# Reading an antibody interface with a Limosilactobacillus reuteri protein

The target, a 4'-phosphopantetheinyl transferase superfamily protein from Limosilactobacillus reuteri (possibly one domain of it): MMRELTIDIIYINTLDNNSFASLDSRKRIKKLQHQLGQYMLSQIPYKKDCSISHSHMCVALASYVNRVGVDIELINKTKKTRIQFLSKSEKQLVNRYGFTRIWTLKEAIAKYHTVGLPRLNAVEIKEINASNVIYFVNKTPRKLQYKFLDIIPSYRLSVVAKKISNFSIRIKQEENLKG

The starting antibody Fv: VH: QVQLQESGPGLVKPSETLSLTCTVSGGSVSNGFYYWGWIRQPPGKGLEWIGSILSSGKALYNPSLKSRVTISVDTSKNQFSLKMNSMTAADTAVYYCARLLRIIRYTNPPHLELIFDYWGQGTLVTVSS VL: QSALTQPPSVSGAPGQRVAISCTGSSAQIGADNYVHWYQQLPRTAPKLLIYGASDRASGVPDRFSGSQSGTSASLVITGLQPEDEADYFCQSYDSSLAAYVFGTGTKVTVL

The two are predicted to dock like this:
Amino acid sequence: MMRELTIDIIYINTLDNNSFASLDSRKRIKKLQHQLGQYMLSQIPYKKDCSISHSHMCVALASYVNRVGVDIELINKTKKTRIQFLSKSEKQLVNRYGFTRIWTLKEAIAKYHTVGLPRLNAVEIKEINASNVIYFVNKTPRKLQYKFLDIIPSYRLSVVAKKISNFSIRIKQEENLKG
Amino acid sequence: QVQLQESGPGLVKPSETLSLTCTVSGGSVSNGFYYWGWIRQPPGKGLEWIGSILSSGKALYNPSLKSRVTISVDTSKNQFSLKMNSMTAADTAVYYCARLLRIIRYTNPPHLELIFDYWGQGTLVTVSS
Amino acid sequence: QSALTQPPSVSGAPGQRVAISCTGSSAQIGADNYVHWYQQLPRTAPKLLIYGASDRASGVPDRFSGSQSGTSASLVITGLQPEDEADYFCQSYDSSLAAYVFGTGTKVTVL
């Protein structure tokens, strides 16, 4: 197995936006997303670190020999209600990068640090340059490398690690999986 | 299960155009996540990638064949096709269609690796007068 | 145009280990280009065997393994069985040609 960062994305063909209309349907779909995530994890050697995220029709898993964090989200106009939980620096970054990129980056960083996430506000993004994100965790300054990826239409994915050089994205549909 | 089946003539005269069709079942060619491709194998010899296409119509061709090859997709029939002009005896081969899995490589420079994960059974095309 | 180079044939008795080499230029095999492997049983279409240098395709036994170093890759079959008698092809992306290229092929004979 190569030592580089790998991002596997499974797209769930049997779902559409109407599959998320009721609470009962959403609960069943959350179970499916979780089951697919567990299947993907079972295929990864235990010597690699893994981070997993799911949103609507996508399950994403990042695997790496070093620590990694990943988050994927469907772009959603109703997420404007979450903007009020962002810091001033983060709100300025939203103007440049868009809400979903900043949110997924914040979530990916939180996952990298394995911060228990009633404490998402413990992560505060300060600056983003070409390859690095500069942020605070509980007012302690930190730096990671990041990538913004928008490979799946209408989704945004952020991945973070201490170093990201070469990496791969593999995209599959649900029918290629054995439970 | 995705299945692929080649169809077309088994005999083509020199200088004429080969036309092959691949019918996909158990899956959809309109799926934007896979390339759909053509590969050939001369009798007793190795494999040669001819070209590949996305449902959007974006095609990649082997540069050595590009001047005489066209690949197209018909989403309404769930098919994709190969046309190869100016056939010669050197073009006699088994022609395969395939589904191609993409690995997007973020290297310097970035590139696309294609993996031929499902193949049709193949159809022999003989170029003879 | 330039095929990856493989030995024309290798042979082994049942239970033995055989190795198939695949060599190319730095544009064909290197740190940035993975090698993939296909098995072609007699009178059948090729089947994906190994991808990403070392990952086994679904249903492929663990007696098949792949590795890659420098400008070379290797497919190893341990515990050789009669059903492993087939042609084996490596494949990569050739960055100088902007083309997907296959190896010359190796016939594995089970004695």
């Amino acid at each position: 197995m190569m030592r580089e960062l790998t991002i596997d994305i499974i797209y769930i063909n049997t779902l559409d936006n109407n599959s998320f209309a009721s609470l009962d349907s959403r609960k069943r779909i959350k179970k499916l997303q979780h089951q697919l995530g567990q299947y993907m994890l079972s295929q990864i050697p235990y010597k690699k670190d893994c981070s997993i995220s799911h949103s609507h029709m996508c399950v994403a898993l990042a695997s790496y020999v070093n620590r990694v964090g990943v988050d994927i989200e469907l772009i959603n106009k109703t997420k404007k209600t979450r903007i009020q939980f962002l810091s001033k620096s983060e709100k300025q970054l939203v103007n440049r990068y868009g809400f979903t990129r900043i949110w997924t980056l914040k979530e990916a960083i939180a996952k990298y640090h394995t911060v228990g996430l009633p404490r998402l506000n413990a992560v505060e993004i300060k600056e983003i340059n070409a390859s690095n994100v500069i942020y605070f965790v509980n007012k302690t300054p930190r730096k990671l490398q990041y990538k913004f990826l928008d490979i799946i239409p209408s989704y945004r994915l952020s991945v973070v690690a201490k170093k990201i050089s070469n990496f791969s994205i593999r995209i599959k549909q649900e029918e290629n999986l054995k439970g | 299960q995705v299945q692929l089946q080649e169809s077309g003539p088994g005999l083509v005269k020199p200088s004429e155009t080969l036309s092959l069709t691949c019918t996909v079942s158990g899956g959809s060619v309109s799926n934007g996540f896979y390339y759909w491709g053509w590969i050939r194998q001369p009798p007793g010899k190795g494999l040669e990638w001819i070209g590949s296409i996305l449902s959007s119509g974006k095609a990649l061709y082997n540069p050595s064949l590009k001047s005489r090859v066209t690949i197209s997709v018909d989403t309404s029939k769930n098919q994709f096709s190969l046309k190869m002009n100016s056939m010669t005896a050197a073009d006699t081969a088994v022609y395969y269609c395939a589904r191609l899995l993409r690995i997007i490589r973020y290297t310097n420079p970035p590139h696309l690796e294609l993996i031929f994960d499902y193949w049709g059974q193949g159809t022999l095309v003989t170029v003879s007068s | 145009q330039s095929a990856l180079t493989q030995p024309p044939s290798v042979s082994g008795a049942p239970g033995q280990r055989v190795a198939i080499s695949c060599t190319g230029s730095s544009a064909q095999i290197g740190a940035d280009n993975y090698v993939h492997w296909y098995q072609q049983l007699p009178r059948t279409a090729p089947k994906l065997l190994i991808y990403g240098a070392s990952d086994r395709a679904s249903g492929v036994p663990d007696r098949f393994s792949g590795s890659q170093s420098g400008t070379s890759a290797s497919l190893v079959i341990t515990g050789l069985q009669p059903e492993d008698e087939a042609d084996y092809f490596c494949q990569s992306y050739d960055s100088s040609l902007a083309a997907y290229v296959f190896g010359t092929g190796t016939k594995v004979t089970v004695l």

The site centred on a target strand running from Phe167 to Gln173, along with nearby residues such as Glu4, Tyr11, Ile151 and Ile152. CDR-H3 lay along this strand and made backbone hydrogen bonds to it. CDR-H1 covered the Gln173 end, and the light chain reached Glu4, Asn166 and Arg170.

All structures here were predicted, and their effects on binding were computed rather than measured. Antibody residues carry H: or L: for the heavy or light chain, numbered sequentially along each, while residues without a prefix belong to the target. Each round tested one substitution on the parent, meaning the best design up to that point.

## The heavy-chain loops along the strand

Round 1 tried H:N31G, which was predicted to make binding stronger. H:Asn31, in CDR-H1, had donated or accepted a hydrogen bond with Gln173, whereas glycine only grazed that residue. The lost bond does not explain a gain. Perhaps it was worth little in competition with water, and the flexibility of glycine let the loop settle more comfortably. H:N31G was carried forward.

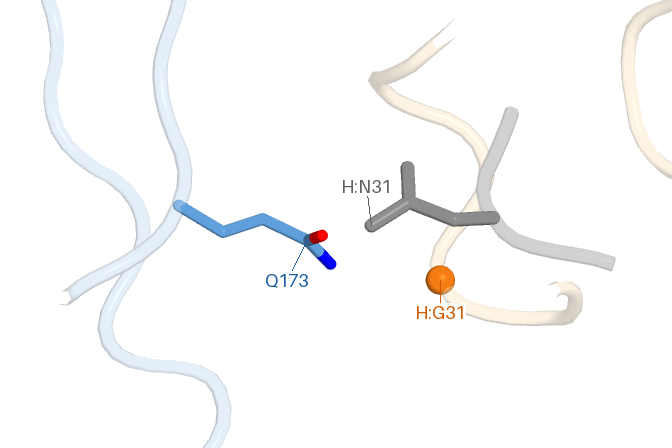
H:N31G beside Gln173, with the old side chain in gray, the new one in orange and the target's residues in blue. Here and below, any dashes link polar atoms that lie close in one sampled model; the text counts only contacts that most of the models share.

In round 2, the H:R102L variant was modelled as about as effective a binder as the parent. Both arginine and leucine at this CDR-H3 position merely brushed Ile169, Arg170 and Ile171. Trading a positive charge for a hydrophobic side chain created no real packing against the two isoleucines, and the parent stayed as it was.

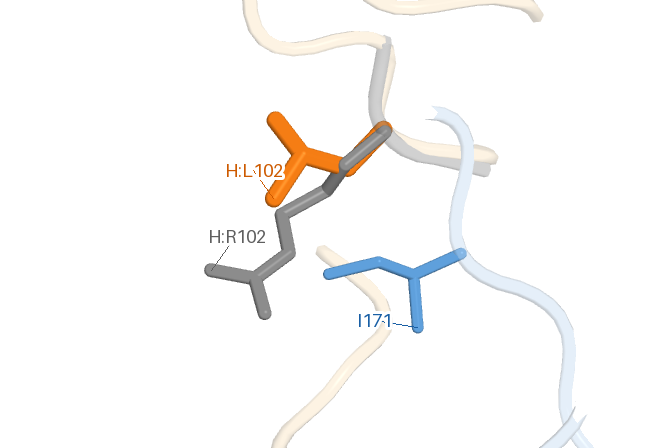
H:R102L near the target's Ile171.

With H:I104S in round 3, predicted binding appeared greatly diminished. H:Ile104 had made a backbone-to-backbone hydrogen bond with Ile169, and the serine variant could not be placed on the target with confidence. Serine has the same backbone groups, so the side chain was the likely cause. Isoleucine favors an extended strand and suits the hydrophobic surroundings of Ile151, Ile169 and Ile171, where a small polar residue has little to offer. Isoleucine stayed.

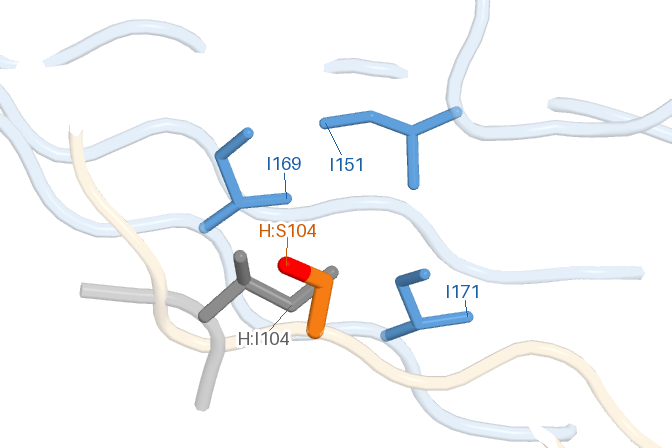
H:I104S with the target's Ile151, Ile169 and Ile171.

## The light chain beside Arg170

Round 4 brought L:D55E, and this binder was expected to hold the target about as avidly as the parent. In the parent's model, L:Asp55 of CDR-L2 formed salt bridges with Arg3 and Arg170. Glutamate, one carbon longer, kept only the bridge to Arg3. Either acid apparently suited this positively charged patch, and the change was not adopted.

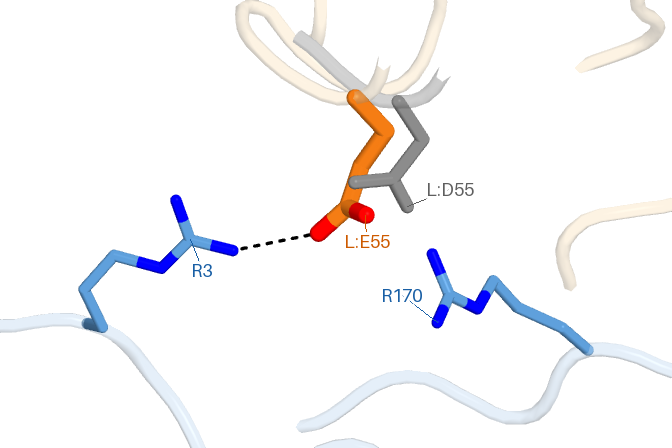
L:D55E with the target's Arg3 and Arg170.

Round 5's L:Y51W gave a roughly equivalent predicted binder. This framework tyrosine had made only glancing contact with Arg170, while tryptophan lay against both Arg170 and Lys172. A broad aromatic ring is a reasonable partner for long, positively charged side chains, yet the added contact brought no clear benefit. Tyrosine was retained.

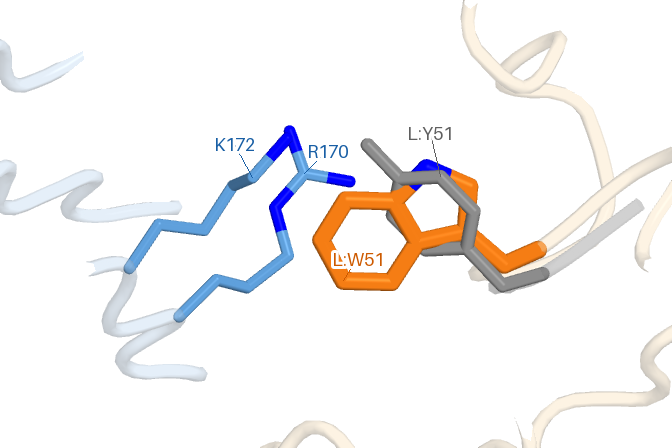
L:Y51W with the target's Arg170 and Lys172.

## CDR-H3 at Phe167 and Lys172

Round 6 tested H:Y106E, which by prediction would make binding far weaker. H:Tyr106 had rested against Phe167 and Ile169 while its backbone hydrogen-bonded to that of Phe167. With glutamate, no reliable bound arrangement emerged. The substitution removed a ring from a hydrophobic surface and offered a charge in its place, which is probably costly to bury there. It was dropped.

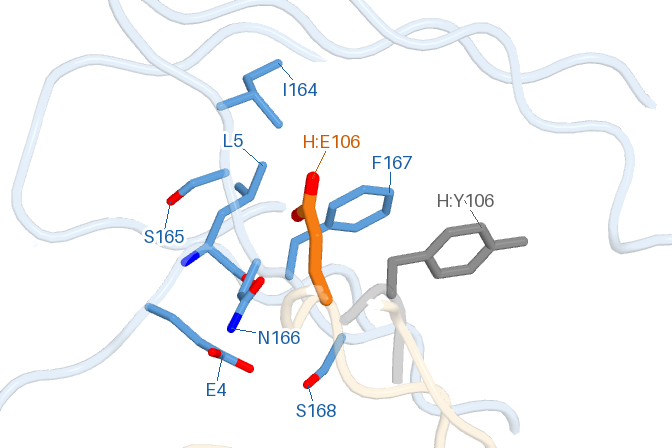
H:Y106E laid onto the earlier design's pose, near target residues including Asn166, Phe167 and Ser168.

In round 7, H:L101Q came out as a stronger predicted binder than the parent. Leucine had packed against Lys172, and glutamine did the same, so the contacts alone did not account for the improvement. One possibility is that glutamine could still lie along the lysine's hydrocarbon stem while its amide better suited the watery surroundings of the charged tip. H:L101Q joined H:N31G in the parent.

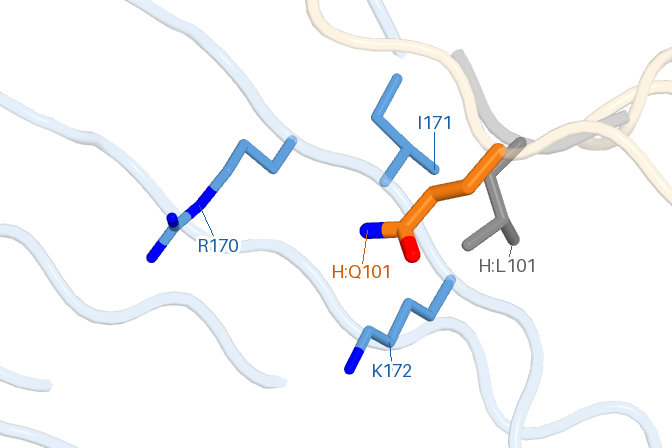
H:L101Q with the target's Arg170, Ile171 and Lys172.

With H:Y106K in round 8, modelled binding appeared sharply reduced. In the updated parent, the tyrosine lay against Leu149 as well as Phe167 and Ile169, and still made its backbone bond to Phe167. The lysine variant had no dependable placement on the target. Since both charges had now fared badly, the trouble was probably the loss of the ring or the burial of a charge of either sign. The parent was unchanged.

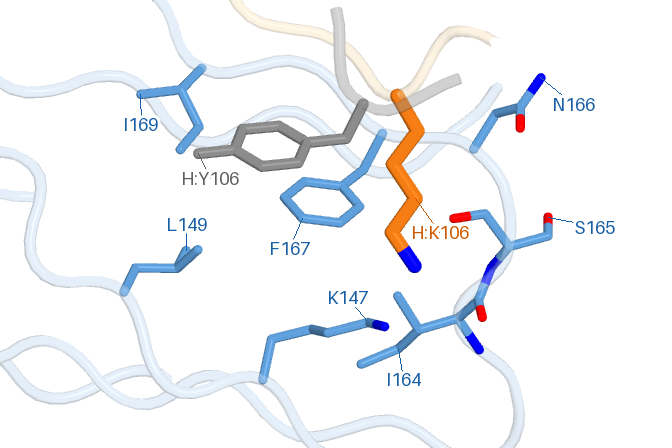
H:Y106K laid onto the earlier design's pose, near target residues including Leu149, Phe167 and Ile169.

The round 9 binder, carrying H:Y106F, was expected to bind about as avidly as the parent. Phenylalanine preserved the packing on Leu149, Phe167 and Ile169, along with the backbone hydrogen bond. Together with the charged variants, this suggested that the aromatic ring did the work and the hydroxyl was dispensable. With nothing gained, tyrosine remained.

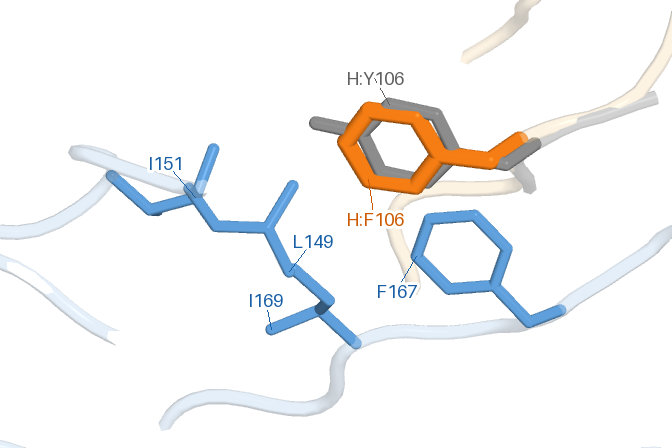
H:Y106F with the target's Leu149, Ile151, Phe167 and Ile169.

## The charges at Glu175 and Lys172

Round 10 introduced H:G27R, which left the design an essentially equivalent binder in the prediction. H:Gly27, in CDR-H1, had scarcely reached Glu175. Arginine packed against that residue, formed a salt bridge with it and hydrogen-bonded to the backbone of Glu174. These interactions may have been offset by the cost of immobilizing a long side chain and stripping water from charged groups at the edge of the site. Glycine was kept.

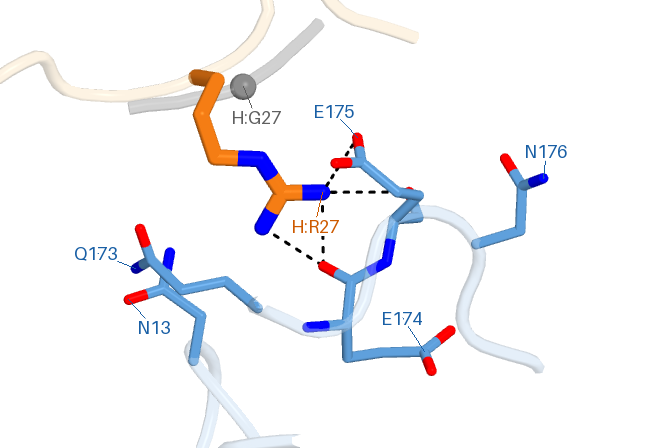
H:G27R with target residues including Gln173, Glu174 and Glu175.

Round 11 made H:Q101D, and the prediction was for much weaker binding. Where glutamine had packed against Lys172, aspartate formed a salt bridge with it. Elsewhere, H:Phe33 lost its packing on Ile152. Aspartate is shorter than glutamine and less hydrophobic than leucine, so it may have covered the lysine's stem poorly and shifted the neighboring loops as it paired with the charge. Complementary charges were not enough, and glutamine stayed.

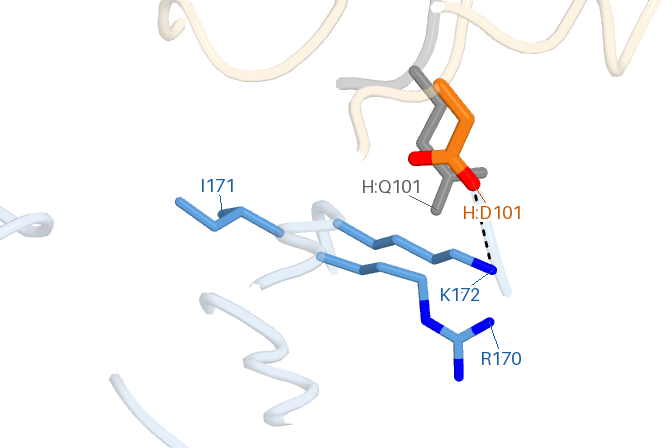
H:Q101D with the target's Arg170, Ile171 and Lys172.

## The flanks of CDR-H3

In round 12, the H:R102V variant was a weaker predicted binder than the parent. Valine, like arginine, only skimmed Ile169, Arg170 and Ile171, so the contacts offered no explanation. Because leucine had been tolerated, hydrophobicity alone was an unlikely cause. Valine branches right next to the backbone, which may have suited this loop less well. It was not carried forward.

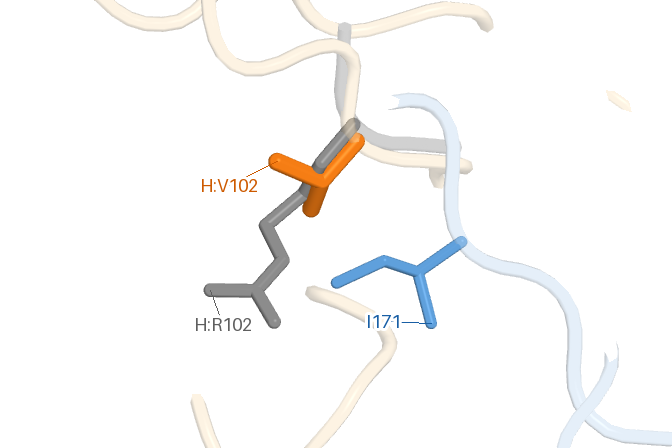
H:R102V near the target's Ile171.

With H:E113T in round 13, computed binding appeared much diminished. H:Glu113 had no persistent contact with the target, yet replacing it left the complex without a trustworthy pose. No lost target contact could explain this. The glutamate may have helped hold the long CDR-H3 in its binding shape, although that is only an inference. It remained in place.

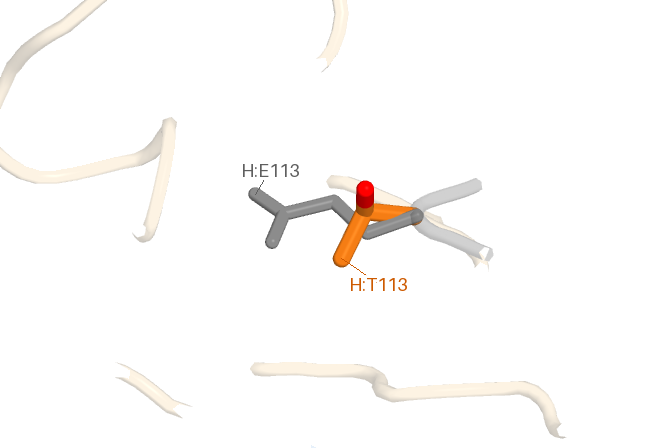
H:E113T laid onto the earlier design's pose, with no target residue close enough to be drawn.

Round 14 tested H:R102Q, and this binder was expected to bind more avidly than the parent. Glutamine made the same faint contacts with Ile169, Arg170 and Ile171 as arginine, but H:Phe33 gained packing on Pro153, hinting at an indirect effect. Removing the charge was probably not the whole reason, since leucine had made no difference on an earlier parent and valine had done worse. A neutral, polar side chain with no branch near the backbone may have let the loops seat better. H:R102Q was kept.

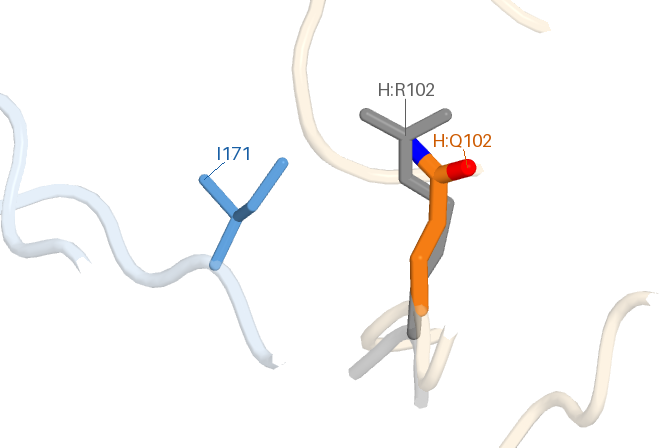
H:R102Q near the target's Ile171.

## The assembled interface

The best design overall combined H:N31G, H:L101Q and H:R102Q: VH: QVQLQESGPGLVKPSETLSLTCTVSGGSVSGGFYYWGWIRQPPGKGLEWIGSILSSGKALYNPSLKSRVTISVDTSKNQFSLKMNSMTAADTAVYYCARLQQIIRYTNPPHLELIFDYWGQGTLVTVSS VL: QSALTQPPSVSGAPGQRVAISCTGSSAQIGADNYVHWYQQLPRTAPKLLIYGASDRASGVPDRFSGSQSGTSASLVITGLQPEDEADYFCQSYDSSLAAYVFGTGTKVTVL

Its predicted binding was far better than that of the starting antibody, and its interface was modelled with confidence. None of the retained substitutions added a hydrogen bond or salt bridge to the target at its own position.

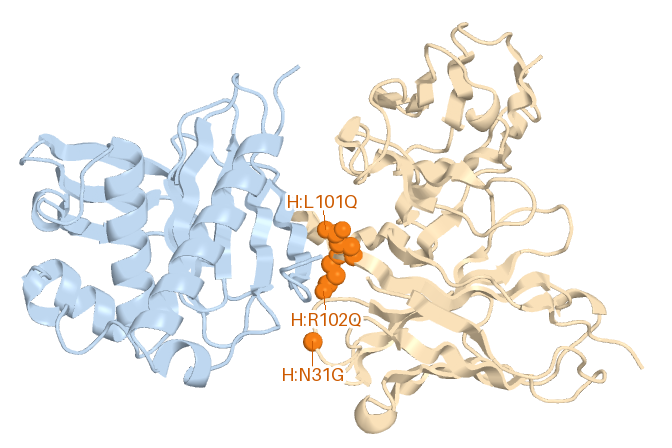
The whole final complex, with the target in pale blue, the binder in pale orange and the side chains that differ from the start as orange spheres.

## What this target wants from a binder

The predictions favor a CDR-H3 that pairs backbone to backbone with Phe167 and Ile169 and covers the adjacent hydrophobic surface. That calls for a hydrophobic side chain such as H:Ile104 against Ile151, and an aromatic ring at H:106, either tyrosine or phenylalanine, against Leu149, Phe167 and Ile169.

Around this core, the final model placed H:Phe33 on Tyr11, Ile152, Pro153, Ile171 and Gln173, with H:Tyr34 on Lys172 and Gln173. H:Arg105 and L:Tyr34 engaged Glu4, while H:Thr107 and L:Asp32 met Asn166. H:Ile103, L:Tyr51 and L:Asp55 surrounded Arg170. Of these supporting positions, only L:51 and L:55 were varied, and they tolerated another aromatic and another acid respectively.

At the margins, the predictions favor glycine at H:31 and neutral, polar glutamine at H:101 and H:102. They argue against serine at H:104, either charge at H:106, aspartate at H:101 and valine at H:102. They also favor keeping H:Glu113 despite its lack of steady target contact. Extra contacts at the rim brought no clear predicted gain, so preserving the hydrophobic core and the loop that presents it comes first.